# Recognizing a hydrophobic patch with a charged rim on an MPN domain

This site, on an MPN domain-containing protein from Thermotogota, sets nonpolar side chains beside arginines and a glutamate. A binder must displace water from the nonpolar surface without leaving the neighboring charges buried and unpaired.

Target sequence: MRPRERMKMAGPESLSDVELLAIILRTGREGKNVNELAQEIMDRFDSSLRSLCNASLEEIAALDGVGLAKAASIKAAFELGKRLYAELSKPRTLLNSPSAIFEFCHEMRFYEKEIARVLLLDSKLSLITYSDVTVGTNNQTLLHPRDVFRLAVRANANALILVHNHPSGDPSPSRDDERVTLSIAEAGKILGIKLIDHVIVGRENYYSFRAAGKISED

Starting minibinder, 66 residues: MRRLPRRLRRKIPRFPRGLARTSRAKRLLARGGRVKKTPRQIREGFQVLEDAAADILDEYFAWKRQ

Predicted complex (target, then binder):
């Protein structure tokens, strides 16, 4: 099966380094298909991506059957990888206080409907991602622990923060808010994915269940 | 202070890594496995864990309401 077809069927992570390189090269040379050319290039550089990456454009282009176009394609692929690595190495958002959470979620102050946001955290309590879960039109109890924790498991989260807005602008918790908070906290203890805080976003201020002493430590 | 049902007590210490008795989820999510996982296989592994978590919570809250 050709590497491109295998990538379509099974994804790029299923391919070997040689197969990935063959896709980048696109064509072989007289007497060698592209897979054989890719293997020859990798062998020349001791099967080391580091060695190939550090090779100059001229050094790669001098290989039989490669030339400037293929060498440029190889160098471009590595340069994009370097730039992606640098981008991914930027610090993640740290949500270590109710005020930081409120600022991160500031746009929720203006939502016309009650929306819950689940902030999913890694073991360092840094944000992995977040998901907004829709609350029903006139039913404030649609936030079920199983739905929240599906999101947490999907993200491989170690902890979570719950945030929701009150369209009225008043962040004071309702009886349902308190009940949901307790349920999510209980579920978190059972699953080992702790609820760090629940913050209700009002127009100009917030309410934090943790700051109010409503969430037990640990 | 009612004791948790026996099924729940057995499940809770195993989640998520304790679900290793469901070797399919463990194999699908294991880092450094012998065969690289496809995005679909990784997704399937997390789906197994998502379903297990939902089942545990449904059982817990049903028991609590009794």
């Amino acid at each position: 099966m050709r590497p491109r077809e295998r990538m379509k069927m099974a994804g790029p992570e299923s391919l070997s380094d040689v197969e990935l390189l063959a896709i980048i090269l696109r064509t072989g040379r007289e007497g060698k298909n592209v897979n054989e050319l890719a293997q020859e290039i990798m062998d020349r550089f001791d099967s080391s991506l580091r060695s190939l990456c550090n090779a100059s454009l001229e050094e790669i282009a001098a290989l039989d059957g490669v030339g400037l176009a293929k060498a440029a394609s190889i160098k471009a692929a590595f340069e994009l990888g370097k730039r992606l690595y640098a981008e991914l190495s930027k610090p993640r958002t740290l949500l270590n206080s109710p005020s930081a959470i409120f600022e991160f979620c500031h746009e929720m102050r203006f939502y016309e409907k009650e929306i819950a946001r689940v902030l999913l955290l890694d073991s360092k309590l840094s944000l992995i991602t977040y998901s907004d879960v829709t609350v029903g039109t006139n039913n404030q109890t649609l936030l079920h622990p199983r739905d929240v924790f599906r999101l947490a498991v999907r993200a491989n989260a170690n902890a979570l923060i719950l945030v929701h807005n009150h369209p009225s602008g008043d962040p004071s918790p309702s009886r349902d808010d308190e009940r949901v908070t307790l349920s999510i906290a209980e579920a978190g203890k059972i699953l080992g994915i702790k609820l760090i805080d629940h913050v209700i976003v009002g127009r100009e201020n917030y309410y934090s269940f943790r700051a109010a002493g409503k969430i037990s430590e640990d | 202070m009612r004791r948790l049902p026996r099924r729940l007590r057995r499940k809770i210490p195993r989640f998520p890594r304790g679900l290793a008795r469901t070797s399919r989820a463990k194999r699908l999510l294991a880092r450094g496995g012998r065969v690289k996982k496809t995005p679909r296989q990784i997704r399937e592994g997390f789906q197994v864990l998502e379903d297990a978590a939902a089942d545990i919570l449904d059982e817990y809250f049903a028991w609590k309401r009794q």

The binder's second helix supplies most of the initial interface. Its Ala53, Ile56, Leu57, Tyr60 and Phe61 cover a target patch that includes Pro145, Phe149, Ala187, Ile190 and Leu191, while its charged residues pair with the rim. The first helix adds Ile12 and Phe15.

All structures and binding changes here come from a model's predictions, not from measurement. Each mutant carries replacements in the binder and is compared with its parent, the best design so far.

## 1. Arg40 to Gly and Glu50 to Gln

By the model's reckoning, the mutant with Arg40 to Gly and Glu50 to Gln binds about as well as the parent. In the second helix, Gln50 gives up a salt bridge to target Arg154, but stays against Val153 and Arg154 and hydrogen-bonds to the Arg150 backbone, perhaps in compensation. Position 40, previously free of lasting contact, grazes target Glu13. Neither replacement is kept.

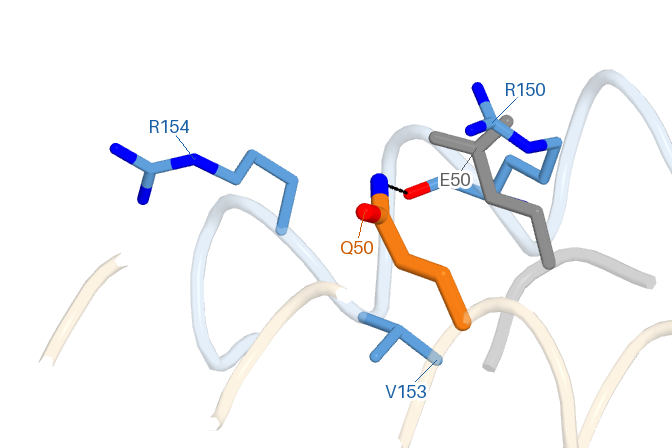
Glu50 to Gln, with the old side chain gray, the new one orange, and target Arg150, Val153 and Arg154 blue. These views use one predicted model apiece and draw its polar contacts as dashes; only those that persist from model to model count as bonds in the text.

## 2. Lys26 to His

For binding to the target, Lys26 to His is predicted to be beneficial. Neither side chain at this first-helix position holds a steady contact, so the effect appears indirect. Elsewhere, binder Arg17 gains a hydrogen bond to the target's Ile190 backbone, and binder Arg21 bonds to Asn156 and the Ala157 backbone, although binder Phe15 leaves target Val153. This mutant becomes the parent.

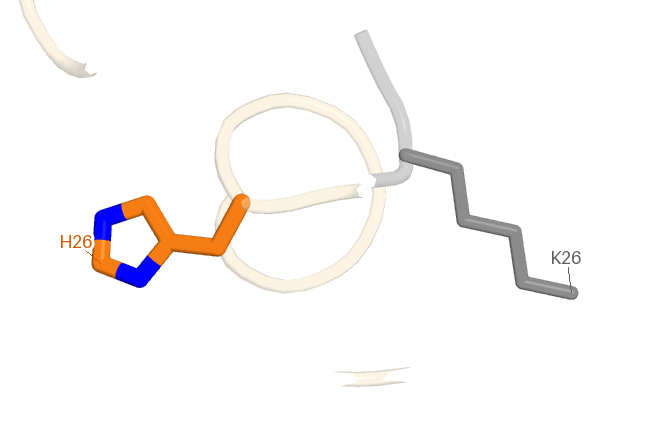
Lys26 to His, with the old binder superposed on the new pose and no target residue near enough to draw.

## 3. Leu57 to Val and Lys64 to Tyr

If the binder undergoes Leu57 to Val and Lys64 to Tyr, the complex is expected to form far less readily. In the parent, Leu57 nestles among target Pro145, Phe149, Ala187 and Leu191, and Lys64 pairs with target Glu186. Valine has less reach and tyrosine has no positive charge, but the mutant cannot be placed reliably, and either change could be responsible. The parent stands.

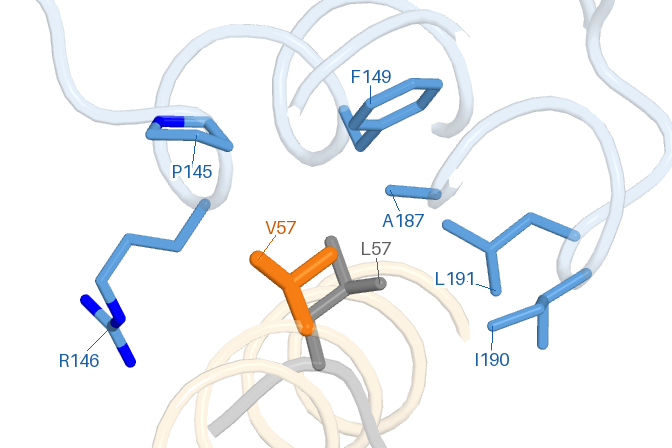
Leu57 to Val amid target Pro145, Arg146, Phe149, Ala187, Ile190 and Leu191.

## 4. Ile12 to Arg and Ala53 to Phe

Grafting Ile12 to Arg and Ala53 to Phe onto the parent greatly loosens its predicted grip. Ile12 normally rests on target Ile190, and Ala53 on target Leu191. A charge against nonpolar surface or a ring in an alanine-sized space could each be costly, though no trustworthy pose emerges to distinguish them. Both are dropped.

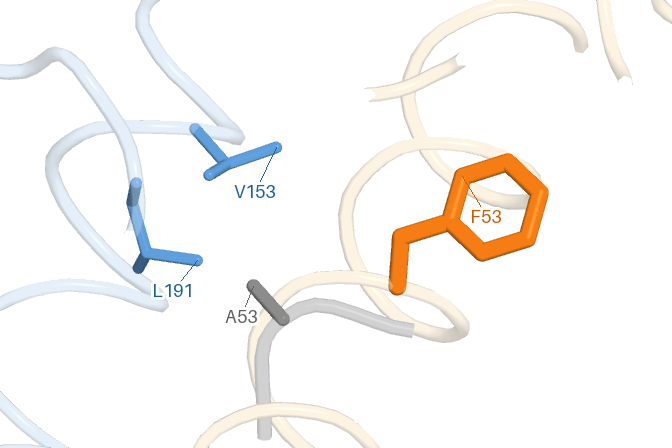
Ala53 to Phe by target Val153 and Leu191, with the mutant superposed on the earlier pose.

## 5. Glu50 to Met

Computed for Glu50 to Met: much weaker binding. Methionine still lies against target Arg150, Val153 and Arg154, but cannot make the salt bridges that glutamate forms with both arginines in this parent. The hydrogen bonds of binder Arg17 and Arg21 also vanish. Since uncharged glutamine is tolerated in mutant 1, lost charge is probably not the whole explanation. The parent is retained.

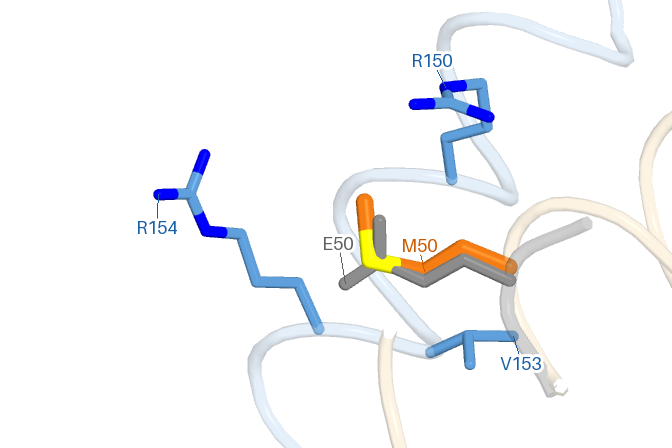
Glu50 to Met beside target Arg150, Val153 and Arg154.

## 6. Leu57 to Ala

By the model's reckoning, the Leu57 to Ala mutant is a far weaker binder than the parent. Its position on the target becomes uncertain, and this time a single replacement is responsible. A methyl group presumably cannot fill the space that leucine occupies among target Pro145, Phe149, Ala187 and Leu191, which suggests that Leu57 is a hydrophobic anchor. Leucine stays.

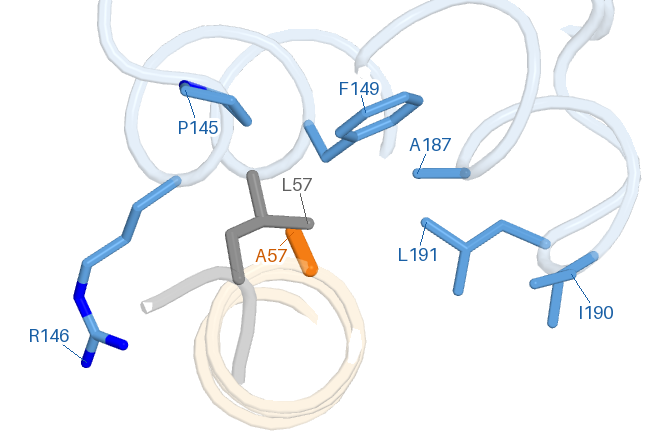
Leu57 to Ala amid target Pro145, Arg146, Phe149, Ala187, Ile190 and Leu191.

## 7. Phe15 to Met

For predicted binding, Phe15 to Met is strongly detrimental. The parent's ring leans on target Leu191, whereas methionine finds no lasting partner. The binder shifts, and its Arg17 and Arg21 lose their hydrogen bonds. A flexible chain may brace the first helix less well than a flat, rigid ring, even though both are nonpolar. The replacement is discarded.

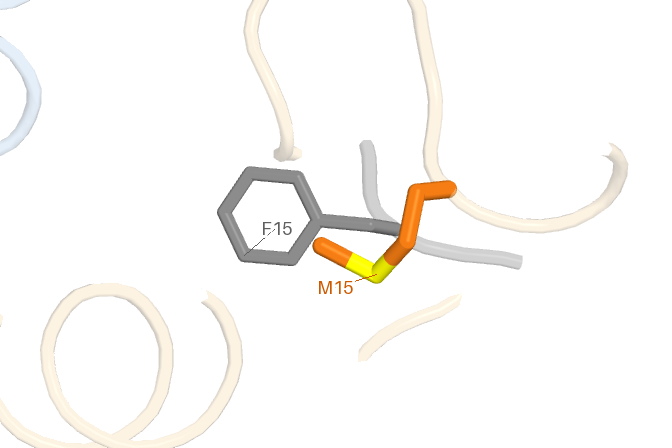
Phe15 to Met, with the old binder overlaid on the new pose and no target residue within drawing range.

## 8. Val35 to Trp and Tyr60 to His

With Val35 to Trp and Tyr60 to His, the complex is predicted to form far less readily. Val35 is a loop residue without steady target contact, while Tyr60 lies across target Glu186 and Ile190 and hydrogen-bonds to the glutamate. The smaller histidine may not serve both roles, or tryptophan may disturb the loop. No dependable pose settles the matter, and neither is kept.

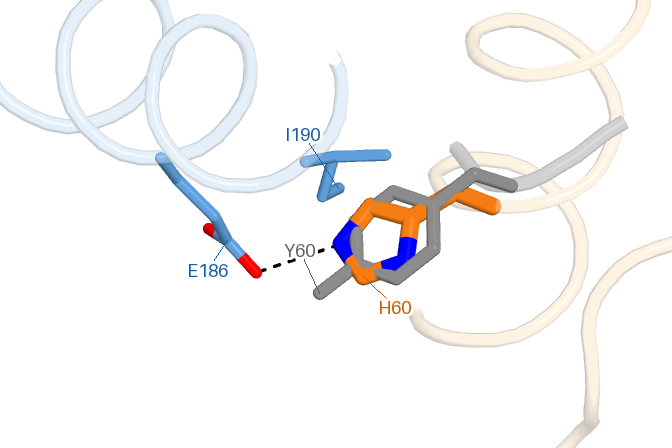
Tyr60 to His next to target Glu186 and Ile190.

## 9. Asp51 to Glu

Introducing Asp51 to Glu sharply loosens the parent's modelled grip. Aspartate reaches from the second helix to form a salt bridge with target Arg150. Glutamate holds no steady contact, and the bonds from binder Arg17 and Arg21 are lost too. Because the charge is unchanged, the extra methylene probably misplaces the carboxylate. Aspartate remains.

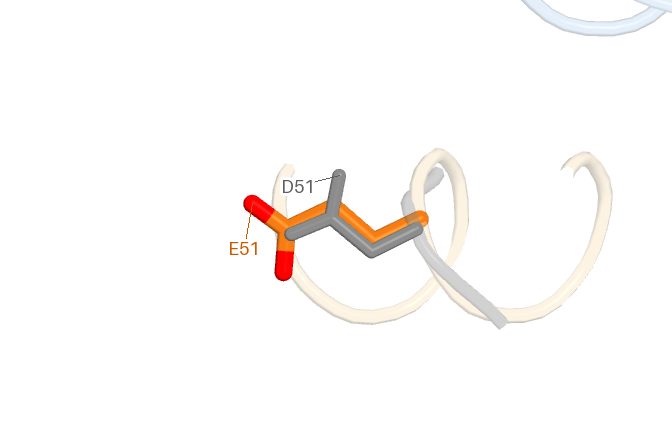
Asp51 to Glu, with the old binder superposed on the new pose and no target residue close enough to show.

## 10. Lys64 to Ala

Computed for Lys64 to Ala: essentially unaltered binding. Near the end of the second helix, alanine surrenders both the packing and the salt bridge with target Glu186. An ion pair at the edge of an interface often gains little over hydration of the separate charges, which may be the case here. This also casts suspicion on Val57 in mutant 3, without clearing Tyr64. The parent keeps lysine.

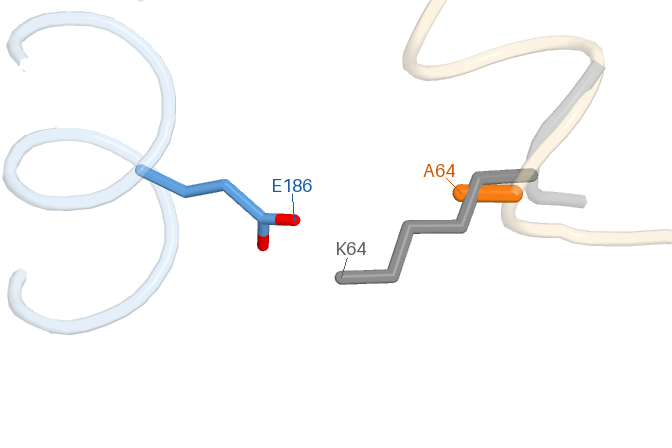
Lys64 to Ala opposite target Glu186.

## 11. Arg21 to Gln and Leu57 to Ala

The model rates the mutant with Arg21 to Gln and Leu57 to Ala a far weaker binder. In the parent's first helix, Arg21 touches target Ile193 and hydrogen-bonds to Asn156 and the Ala157 backbone. The mutant has no reliable placement, but Ala57 alone already has that effect, so little can be learned about Gln21. Both are set aside.

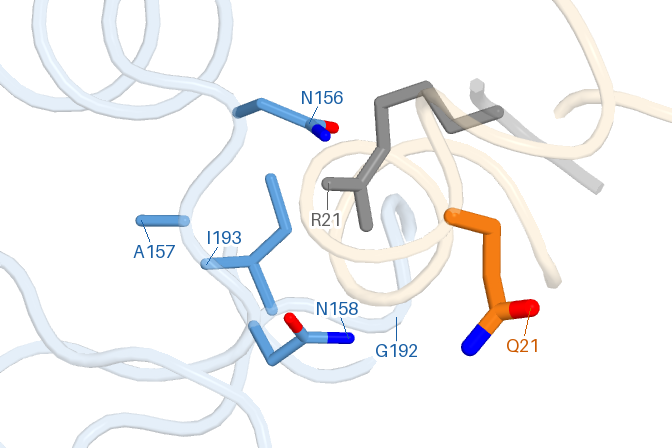
Arg21 to Gln near target Asn156, Ala157, Asn158, Gly192 and Ile193, with the mutant overlaid on the earlier pose.

## 12. Asp58 to Thr

For binding to the target, Asp58 to Thr is predicted to be roughly neutral. In the second helix, aspartate lies against target Arg146 and pairs with its charge, while threonine only brushes it. This salt bridge therefore seems dispensable, at least with threonine in its place. The parent is unchanged.

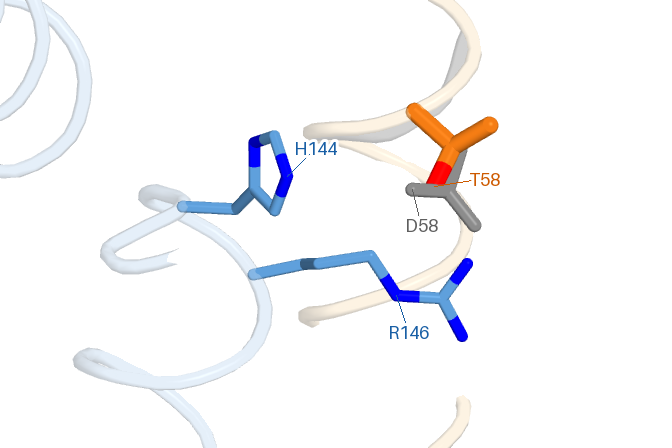
Asp58 to Thr beside target His144 and Arg146.

## 13. Val35 to Gly

If the binder undergoes Val35 to Gly, its complex is expected to form much less readily. Neither loop residue steadily touches the target, yet the pose moves. Binder Ala54 meets target Arg150, but binder Ile12 and Arg17 release target Ile190, and binder Phe15 releases target Leu191. Glycine's backbone freedom may unsettle the loop that aligns the helices. Valine is retained.

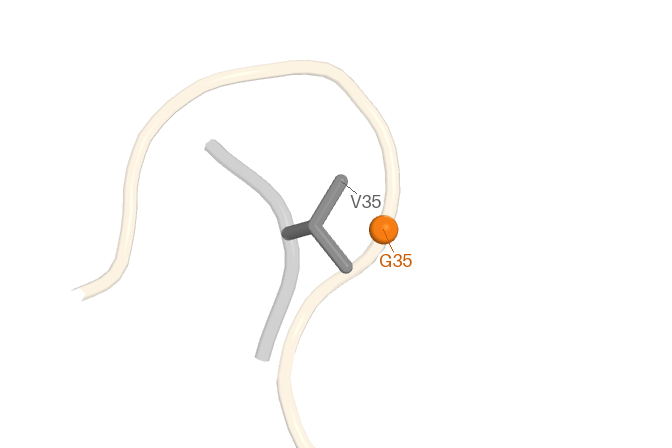
Val35 to Gly, with the old binder laid over the new pose and no target residue near enough to appear.

## 14. Phe15 to Tyr

Grafting Phe15 to Tyr onto the parent loosens its computed grip. The ring still meets target Leu191, but binder Arg17 and Arg21 lose their hydrogen bonds. The penalty is smaller than with methionine, suggesting that aromatic shape helps while a hydroxyl suits this nonpolar surface poorly. Phenylalanine stays.

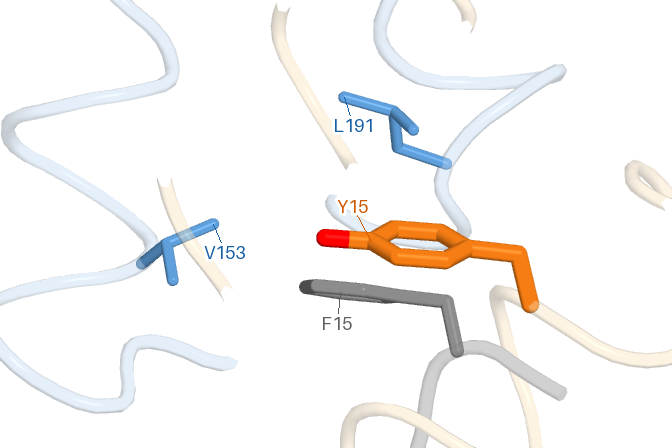
Phe15 to Tyr alongside target Val153 and Leu191.

## 15. Asp58 to Ser

Computed for Asp58 to Ser: weaker binding. Serine keeps no lasting contact with target Arg146, and the bonds from binder Arg17 and Arg21 again disappear. Threonine also lacks the charge yet is tolerated, so its additional methyl group may preserve a little useful contact that serine cannot. The replacement is not adopted.

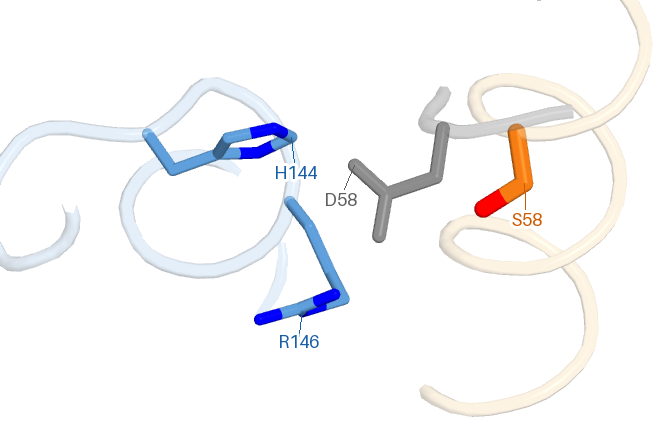
Asp58 to Ser beside target His144 and Arg146.

## 16. Lys36 to Glu and Gln47 to Ile

By the model's reckoning, the mutant with Lys36 to Glu and Gln47 to Ile binds far more weakly. Loop position 36 has no steady target partner before or after, and second-helix position 47 loses only a glancing touch on target Arg150. Binder Arg17 and Arg21 lose their hydrogen bonds, but the local contacts do not explain why, or which replacement matters. The parent stands.

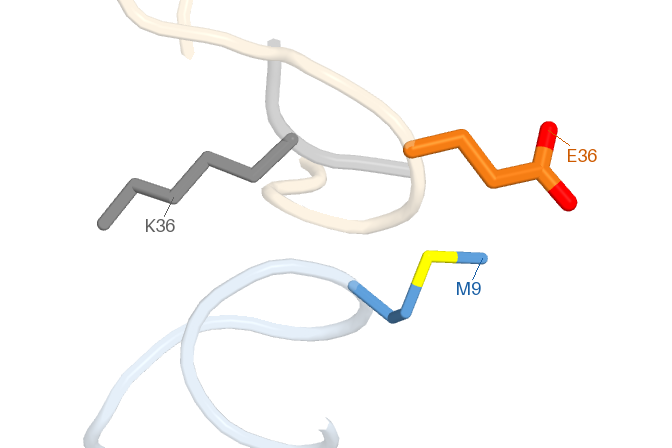
Lys36 to Glu near target Met9, with the old binder superposed on the new pose.

## 17. Leu29 to Ala and Glu50 to Met

For predicted binding, the combination of Leu29 to Ala and Glu50 to Met is beneficial. Met50 again lies along target Arg150, Val153 and Arg154 without salt bridges, and first-helix position 29 makes no steady contact in either form. The hydrogen bonds of binder Arg17 and Arg21 give way to new interactions: binder Leu19 meets target Ile193, binder Ser23 hydrogen-bonds to target Asn156, and binder Ala54 touches target Arg150.

Mutant 5 differs only in retaining Leu29, so alanine there reverses the outcome, perhaps by letting the first helix settle differently. Whether it would help without Met50 is untested. Both replacements pass into the new parent.

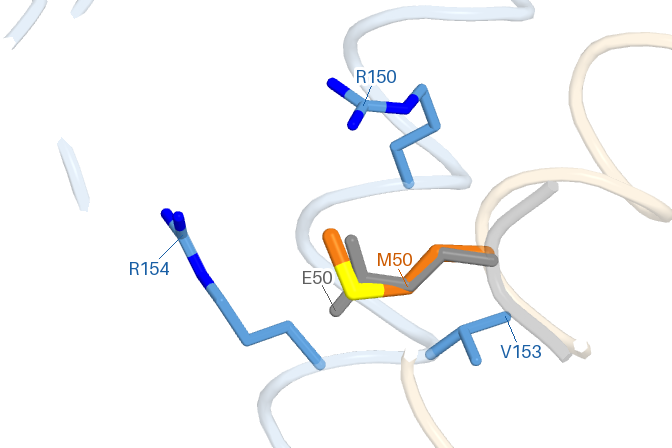
Glu50 to Met alongside target Arg150, Val153 and Arg154.

## 18. Pro16 to Lys

With Pro16 to Lys, the complex is predicted to form more readily. Proline only skims target Leu191, whereas lysine settles against it. Binder Phe15 regains target Val153, while binder Ala53 loses target Leu191. Lysine forms no salt bridge, so the gain may come from its methylene chain or from relieving proline's constraint on the first helix. The replacement is kept.

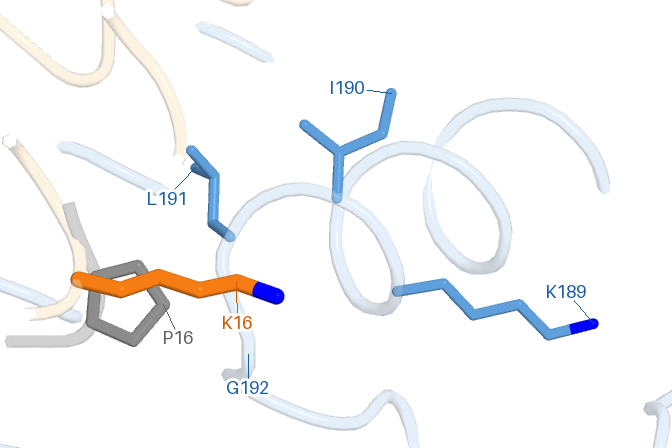
Pro16 to Lys by target Lys189, Ile190, Leu191 and Gly192.

## The resulting design and what the site favors

Mutant 18 is the best overall, carrying Pro16 to Lys, Lys26 to His, Leu29 to Ala and Glu50 to Met. It is predicted to bind far better than the starting design, and its interface is modelled with confidence.

Final sequence: MRRLPRRLRRKIPRFKRGLARTSRAHRLAARGGRVKKTPRQIREGFQVLMDAAADILDEYFAWKRQ

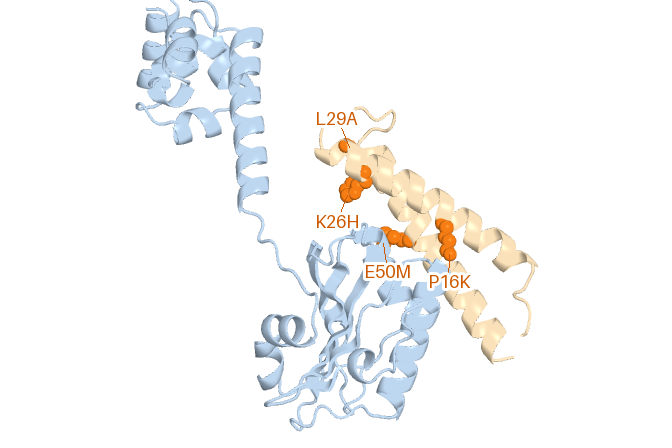
The whole final complex, with the target pale blue, the binder pale orange, and side chains that differ from the start as orange spheres.

The predictions favor a closely fitted nonpolar center: leucine at binder position 57, reaching target Pro145, Phe149, Ala187 and Leu191, and phenylalanine at 15, against target Val153 and Leu191. Binder Lys16 adds a long chain beside them. Ile12, Leu19, Ile56, Tyr60 and Phe61 complete the binder's cover of the patch, though none is tested alone.

At the rim, the predictions favor fit over charge as such. The binder's short Asp51 suits target Arg150, whereas position 58 accepts threonine and position 64 alanine. Methionine at 50 serves when accompanied by Ala29. In the final design, binder Ser23 and His26 supply hydrogen bonds to target Asn156.

The changes to avoid, on these predictions, are shrinking Leu57, removing or hydroxylating the Phe15 ring, lengthening Asp51, placing serine at 58, and putting glycine at loop position 35, which appears to support the interface without being part of it.